Side-chain swaps in a minibinder against a putative integron gene cassette protein

The site on this bacterial target, a putative integron gene cassette protein, posed a mixed chemical problem. Its loops placed tryptophans beside arginines, so a binder had to accommodate broad aromatic rings and positive charges on the same surface. All structures and binding outcomes described here were computed, not measured.

Target sequence: MIIPDSSNRRKGHYLGTEIEEKWWKRYRKDKFFARGNGEYWFDDTALYFRRYLTKQPIEIPFAKVIQVKIGKSHAGRWLLGPRVLKLIWEKDGMKLSSGFIVSRNQQQTEAVMADLERLVT

Starting design, an 88-residue minibinder: QSEEELFEEAEESLSMSFNIIRIRLRQARRNGLSRSELRRIFIELARKVLGAFSNVISPRLADTIKEEQLEDFEEDLEEEEEEEEEEQ

A model of the two together, with the target as the first chain:
Amino acid sequence: MIIPDSSNRRKGHYLGTEIEEKWWKRYRKDKFFARGNGEYWFDDTALYFRRYLTKQPIEIPFAKVIQVKIGKSHAGRWLLGPRVLKLIWEKDGMKLSSGFIVSRNQQQTEAVMADLERLVT
Amino acid sequence: QSEEELFEEAEESLSMSFNIIRIRLRQARRNGLSRSELRRIFIELARKVLGAFSNVISPRLADTIKEEQLEDFEEDLEEEEEEEEEEQ
Repeated sequence: MIIPDSSNRRKGHYLGTEIEEKWWKRYRKDKFFARGNGEYWFDDTALYFRRYLTKQPIEIPFAKVIQVKIGKSHAGRWLLGPRVLKLIWEKDGMKLSSGFIVSRNQQQTEAVMADLERLVT
Repeated sequence: QSEEELFEEAEESLSMSFNIIRIRLRQARRNGLSRSELRRIFIELARKVLGAFSNVISPRLADTIKEEQLEDFEEDLEEEEEEEEEEQ
């Protein structure tokens, strides 16, 4: 996986991935379990997120995405300020919900959501 | 069906209760409690919270939620350590 230049990566936080949107049930495979600060980026095919001090990003192909949405909580964490950007997608016959903080600003979060919605099918 | 509807109505409250537990115990960790002490207290508080929802949560489901949330709490402790290192 080629990681783009720093000007194309943005700081974010990964909150983990829920199985079937159940706040208490976490997906644990393929590096999706560990939460943390890192950087995200996307191209025409997928959203990528890499936690700091790790080598490989997690990848969410847009072709698998069912819905993009925004919420106040994810995987048992409740946020007072920033909102959670969620990708609802299918993997291995399961519906998954992967949550990200992409900005502290709600308007910027909505802009990222709109960008992703244009890229998903 | 009726049981699922009651659980859905209580789900937000249950989720917020576990979030409060984690916030309180994270502060306790910063105040010096060991991981083994935090784990034991988490299990005790989780049982109390789940017991308060016993009219809508079967014992089997309660045990499953407790186990999943304990593993998640252990990951939160590791994440906090990593965040502290990044801030230095």

In the starting model, binder helix 1 lay against target Trp23 and Trp78. Helix 3 covered target Trp24 and ran acidic side chains past target Arg26, Arg28, Arg35 and Arg77. Each mutant was made from and compared with the working design, the best sequence up to that point.

D76L with E86L, both in helix 3, made predicted binding far weaker. Binder Asp76 had formed salt bridges with target Arg35 and Arg77, whereas Glu86 only grazed target Asn37 and Tyr52. The mutant could not be placed reliably on the target, plausibly because leucine left those arginines without a countercharge.

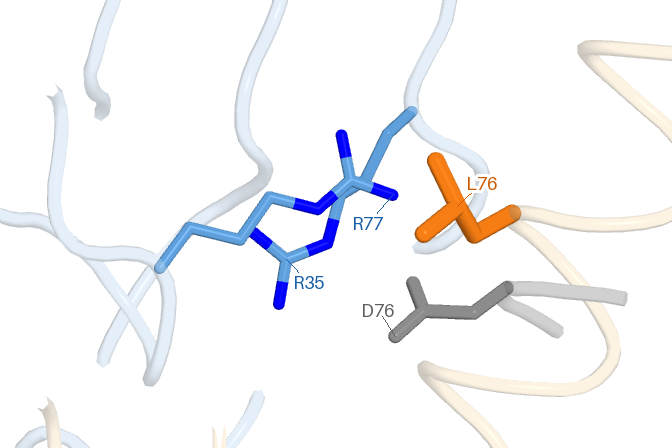
The D76L swap beside target Arg35 and Arg77, with the old side chain in gray, the new one in orange and target residues in blue. Dashes in these pictures mark polar contacts in a single prediction; the text goes by what most predictions agree on, which may be fewer bonds.

Computed binding went down sharply with E68Q and D72W. In helix 3, Glu68 had rested on target Trp24 and paired with Arg28, while Asp72 paired with target Arg26 and Arg35. No dependable complex emerged. The loss of both negative charges and the bulk of the new tryptophan were possible causes.

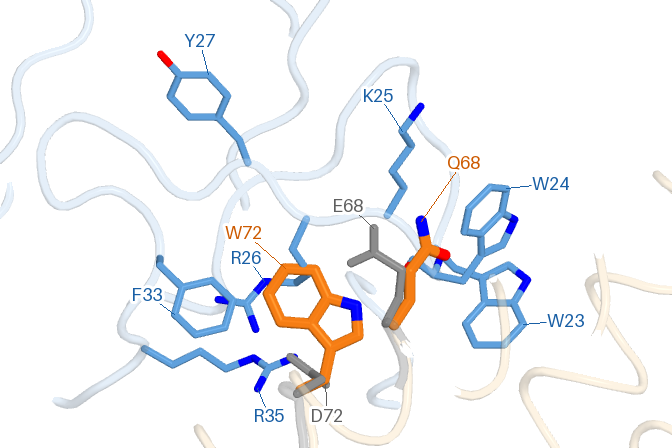
D72W and E68Q, overlaid on the working design's pose, near target Trp23, Trp24, Arg26 and Arg35.

N19S with I65F was expected to reduce affinity. Asn19 in helix 1 had lain against target Trp78 and hydrogen-bonded to its backbone, but the shorter serine scarcely reached it. In helix 3, Phe65 touched target Trp23 as well as Trp24, the partner of Ile65. Although binder Phe7 also gained contact with both rings, Ser15 and Phe18 lost their tryptophan contacts, suggesting that helix 1 had shifted.

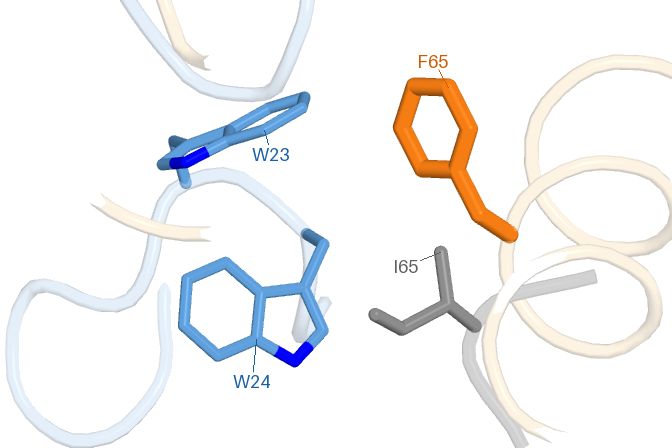
I65F beside target Trp23 and Trp24.

Pairing I65V with E86L weakened predicted binding. Val65 contacted target Trp23 in addition to Trp24, Leu86 settled against target Leu53, and binder Phe7 reached Trp24. These added contacts did not account for the decline.

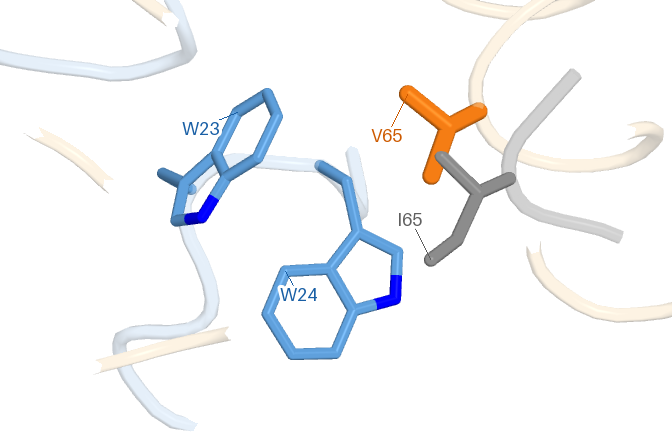
I65V with target Trp23 and Trp24.

The helix 3 swaps I65T and E79K were expected to reduce affinity greatly. Ile65 had given target Trp24 a nonpolar surface, and Glu79 had a hydrogen bond to target His13 and a salt bridge to Arg77. The mutant's binding geometry was uncertain, but a hydroxyl beside the ring and a reversed charge near arginine could both have been unfavorable.

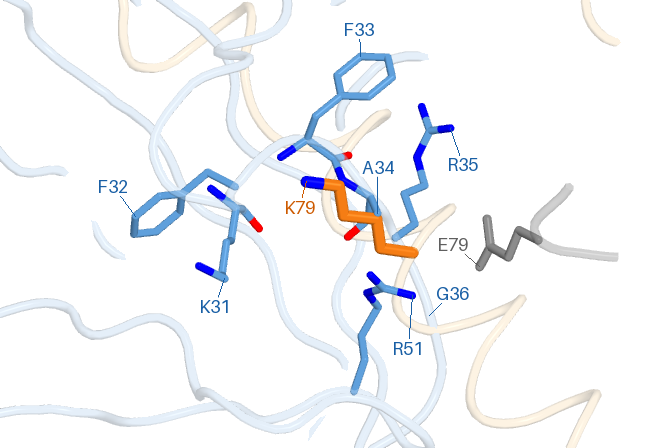
E79K, overlaid on the working design's pose, near target Lys31, Ala34, Arg35 and Arg51.

With E12P and E86L, computed binding went down. Glu12 in helix 1 had leaned on target Trp78, whereas proline made no lasting contact and, lacking a backbone NH, may also have strained the helix. Leu86 again met target Leu53.

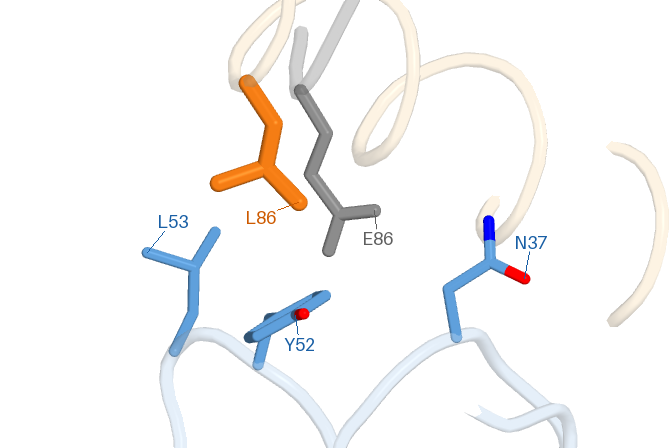
E86L near target Asn37, Tyr52 and Leu53.

Predicted binding was weaker for F18R with R26Y, both in helix 1. Phe18 had sat against target Trp23, while the binder's own Arg26 had no consistent partner on the target. The model gave no trustworthy placement, perhaps because a charged side chain had replaced an aromatic one facing an already positive surface.

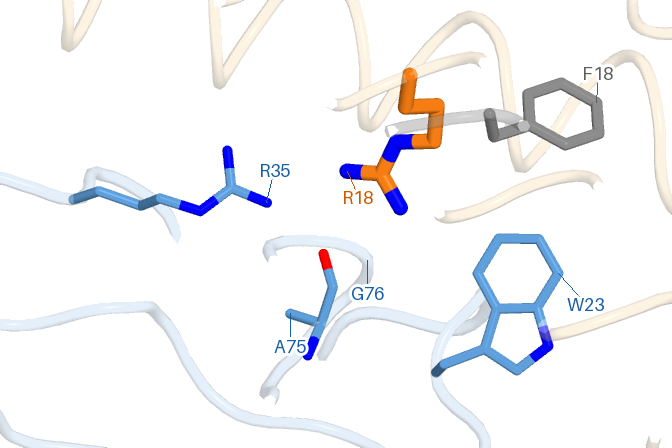
F18R, overlaid on the working design's pose, with target Trp23, Arg35, Ala75 and Gly76.

S15G and R22M in helix 1 sent computed binding far down. Ser15 had touched target Trp23 and hydrogen-bonded to Trp78, while Arg22 only brushed target Arg77. The resulting complex was poorly defined. Glycine lacks the serine hydroxyl and tends to loosen helices, either of which might have contributed.

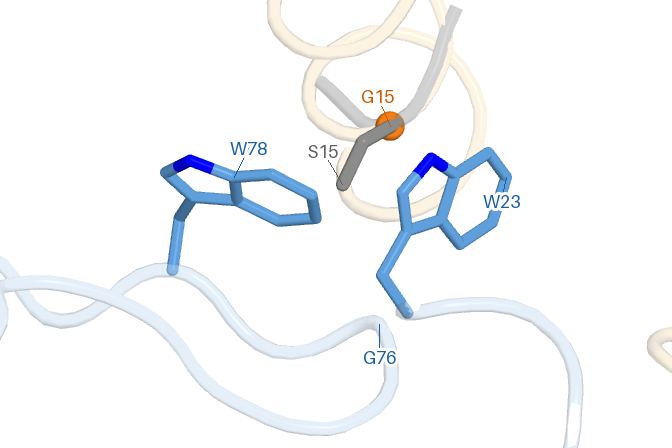
S15G among target Trp23, Gly76 and Trp78.

The mutant carrying R26H in helix 1 and Q69N in helix 3 had much weaker predicted binding. Binder Arg26 had lain outside the interface, but Gln69 had contacted target Trp23 and Trp24 and hydrogen-bonded to the Trp24 backbone. Asparagine, one methylene shorter, may have fallen short of the rings, although there was no reliable structure to show this.

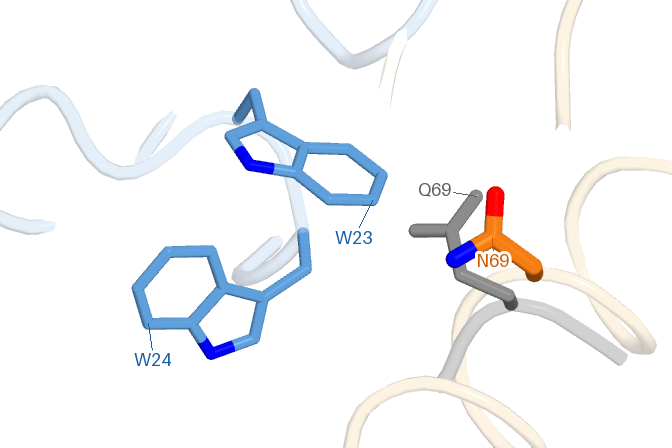
Q69N beside target Trp23 and Trp24.

From E71F with E75Y, a large reduction in affinity was expected. In helix 3, Glu71 had formed a salt bridge with target Arg28, and Glu75 had lain over target Phe33 and Ala34. The mutant found no convincing position, so crowding by the new rings could not be distinguished from the loss of negative charge.

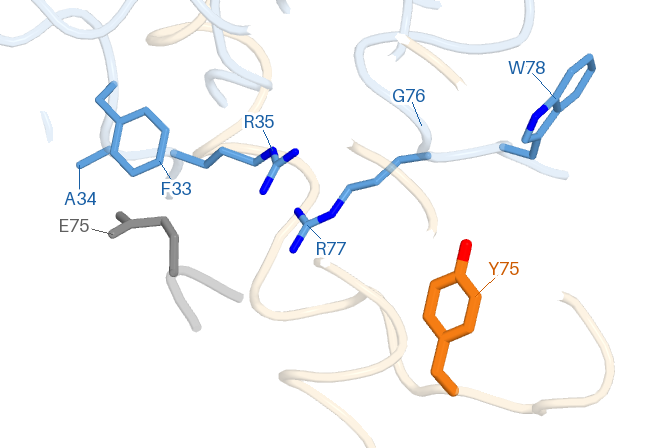
E75Y, overlaid on the working design's pose, near target Phe33, Ala34, Arg35 and Arg77.

D72L and E75M together lowered computed binding. Leucine could not reproduce the salt bridges from Asp72 to target Arg26 and Arg35, and methionine removed the acid near target Phe33 and Ala34. The geometry was again uncertain, but the result suggested that this stretch of helix 3 was better kept polar.

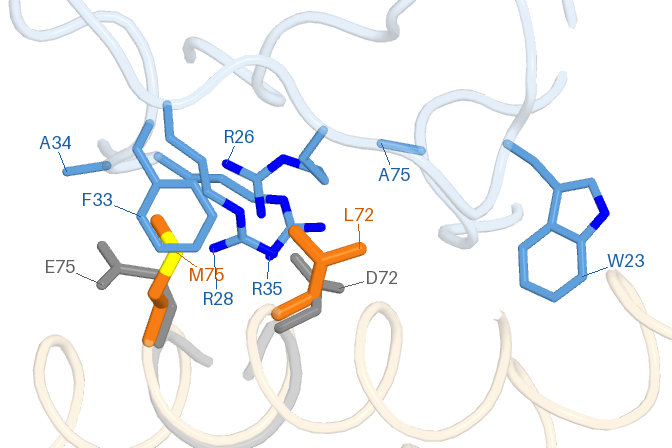
D72L and E75M, overlaid on the working design's pose, near target Arg26, Arg28, Phe33, Ala34 and Arg35.

E12L with E71Q gave weaker predicted binding. Leu12 kept the contact that Glu12 had made with target Trp78, and Gln71 stayed against target Arg28 without the salt bridge. The contacts did not establish which swap mattered, and the starting sequence remained the working design.

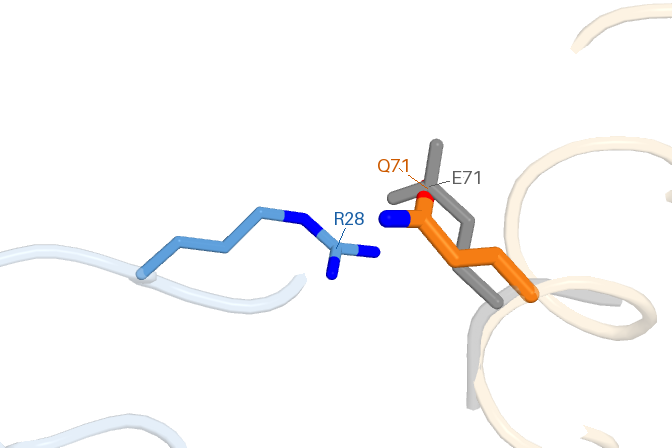
E71Q beside target Arg28.

E71R with E83Q, both in helix 3, gave far stronger predicted binding. Arg71 still lay against target Arg28, now with like charges close together, and Gln83 lost the faint contact of Glu83 with target His13 and Asn37. Elsewhere, binder Glu75 took over the salt bridge to target Arg28, and Glu79 gained one to target Arg51. This new pairing may have outweighed the repulsion, and it argued against any strict need for an acid at position 71. Both swaps entered the working design.

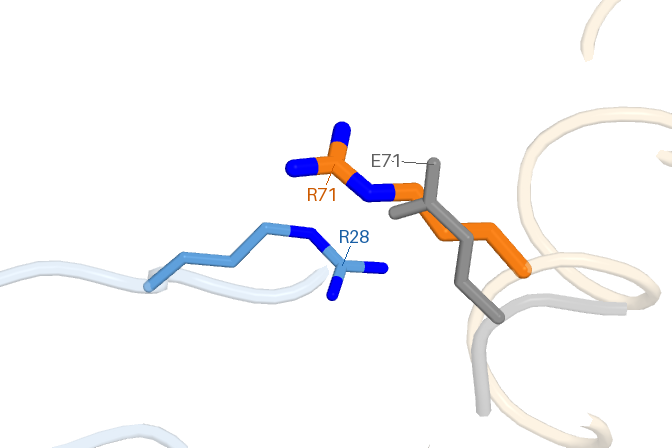
E71R beside target Arg28.

Adding Q69M and D72S was expected to enhance affinity. Met69 gave up the hydrogen bond to the target Trp24 backbone but still covered Trp23 and Trp24, a role suited to its long, nonpolar side chain. Ser72 replaced the aspartate's salt bridges with a hydrogen bond to target Arg26. Unlike the earlier tryptophan and leucine, serine kept this position small and polar, which may have mattered more than charge. The pair was carried forward.

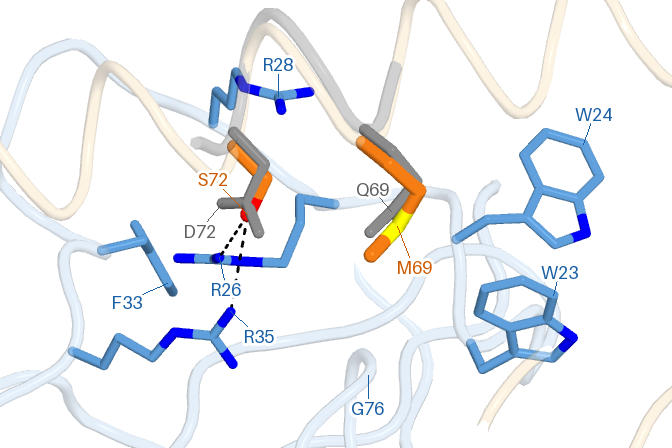
D72S and Q69M near target Trp23, Trp24, Arg26, Arg28 and Arg35.

With N19L and E82A, computed binding fell steeply. Leu19 still touched target Trp78, but alanine in helix 3 lost the salt bridge that Glu82 had made with target Lys31. Binder Glu12 and Ser15 also stopped packing against Trp78, and Thr64 left Trp24, while Glu68 and Glu75 picked up target Arg26. Either the lost ion pair or this rearrangement could have been responsible, and the swaps were dropped.

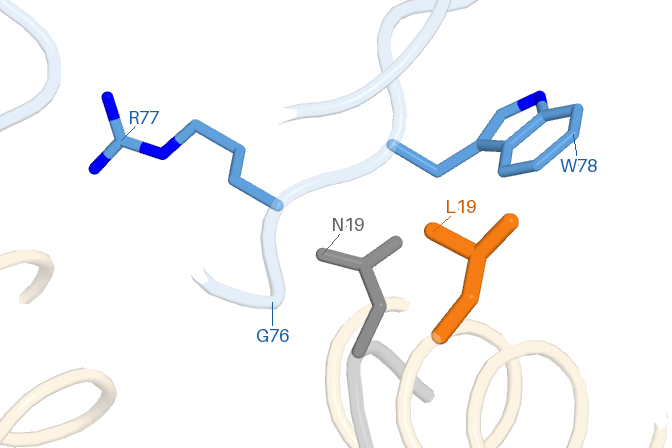
N19L beside target Gly76, Arg77 and Trp78.

S15I with S72E made predicted binding weaker. Ile15 contacted target Trp23, Gly76, Arg77 and Trp78 but could not keep the serine's hydrogen bond to Trp78. Glu72 formed salt bridges with target Arg26, Arg28 and Arg35. Despite these gains, binder Glu11, Arg22 and Thr64 lost packing against target Trp23, Arg77 and Trp24, respectively. The larger side chains may have disturbed the surrounding fit, and neither was kept.

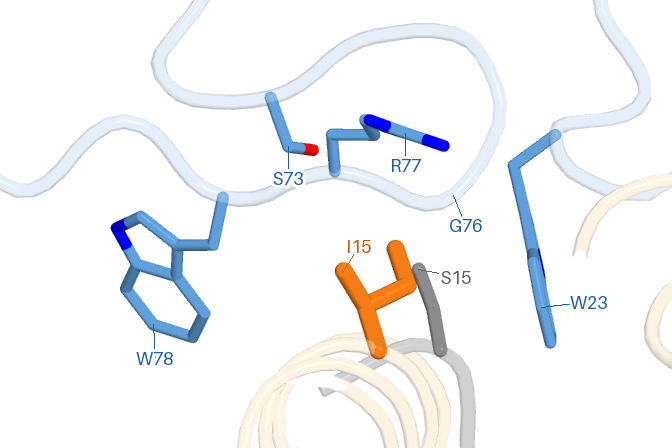
S15I among target Trp23, Ser73, Gly76, Arg77 and Trp78.

With E11L and R22H in helix 1, computed binding went up. Glu11 had touched and hydrogen-bonded to target Trp23, whereas Leu11 bonded to it through the binder backbone and laid its side chain against Trp24. His22 hydrogen-bonded to target Arg77, where Arg22 had placed a like charge. Better ring coverage and relief of repulsion were both plausible contributors. Binder Ser72 also switched its hydrogen bond from target Arg26 to Arg28. Both swaps were retained.

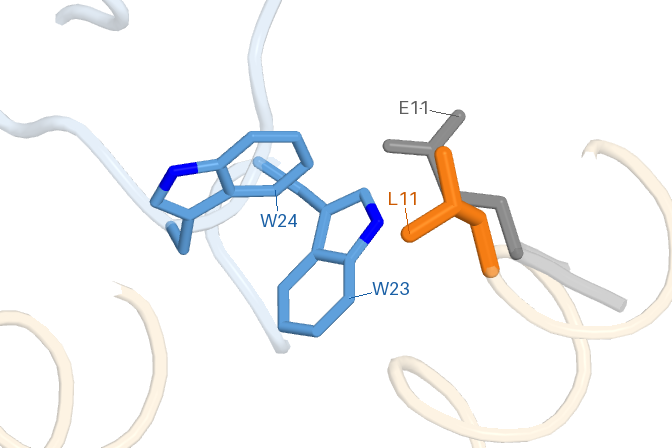
E11L beside target Trp23 and Trp24.

This last mutant was the best design overall. It carried E11L, R22H, Q69M, E71R, D72S and E83Q, had a confidently modelled interface, and was predicted to bind far more strongly than the start.

Final design: QSEEELFEEALESLSMSFNIIHIRLRQARRNGLSRSELRRIFIELARKVLGAFSNVISPRLADTIKEEMLRSFEEDLEEEEEQEEEEQ

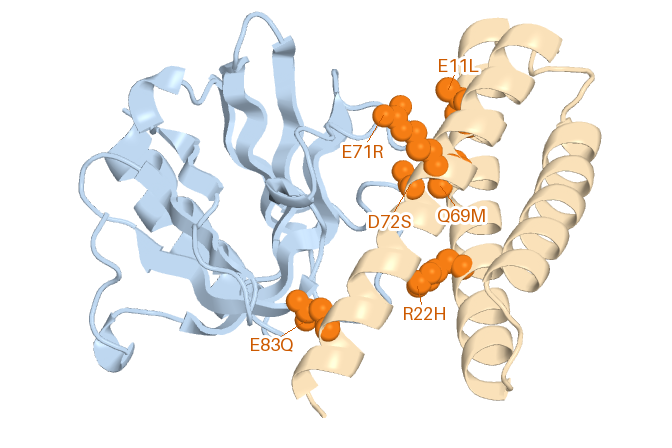
The final complex, with the target in pale blue, the binder in pale orange and side chains that differ from the start as orange spheres.

Because swaps came in pairs, preferences at single positions remained inferences. The predictions favored a largely nonpolar surface over target Trp23 and Trp24, built from binder Leu11, Leu14, Phe18, Leu61, Ile65 and Met69. At target Trp78 they favored compact hydrogen-bonding residues, Ser15 and Asn19, supported by packing from Glu12 and Met16. Along helix 3 they favored acids facing the target's arginines: Glu68 and Glu75 for Arg28, Asp76 for Arg26, Arg35 and Arg77, and Glu79 for Arg51. These were best accompanied by histidine at binder position 22, arginine at 71 and a small polar residue at 72.

The predictions disfavored hydrophobic replacements for the helix 3 acids, proline or glycine in the contact face of helix 1, positive charge at 18 or 79, a shortened side chain at 69 and a bulky one at 72. Every mutant that replaced Ser15, Asn19 or Ile65 also had weaker computed binding, even when it made new contacts.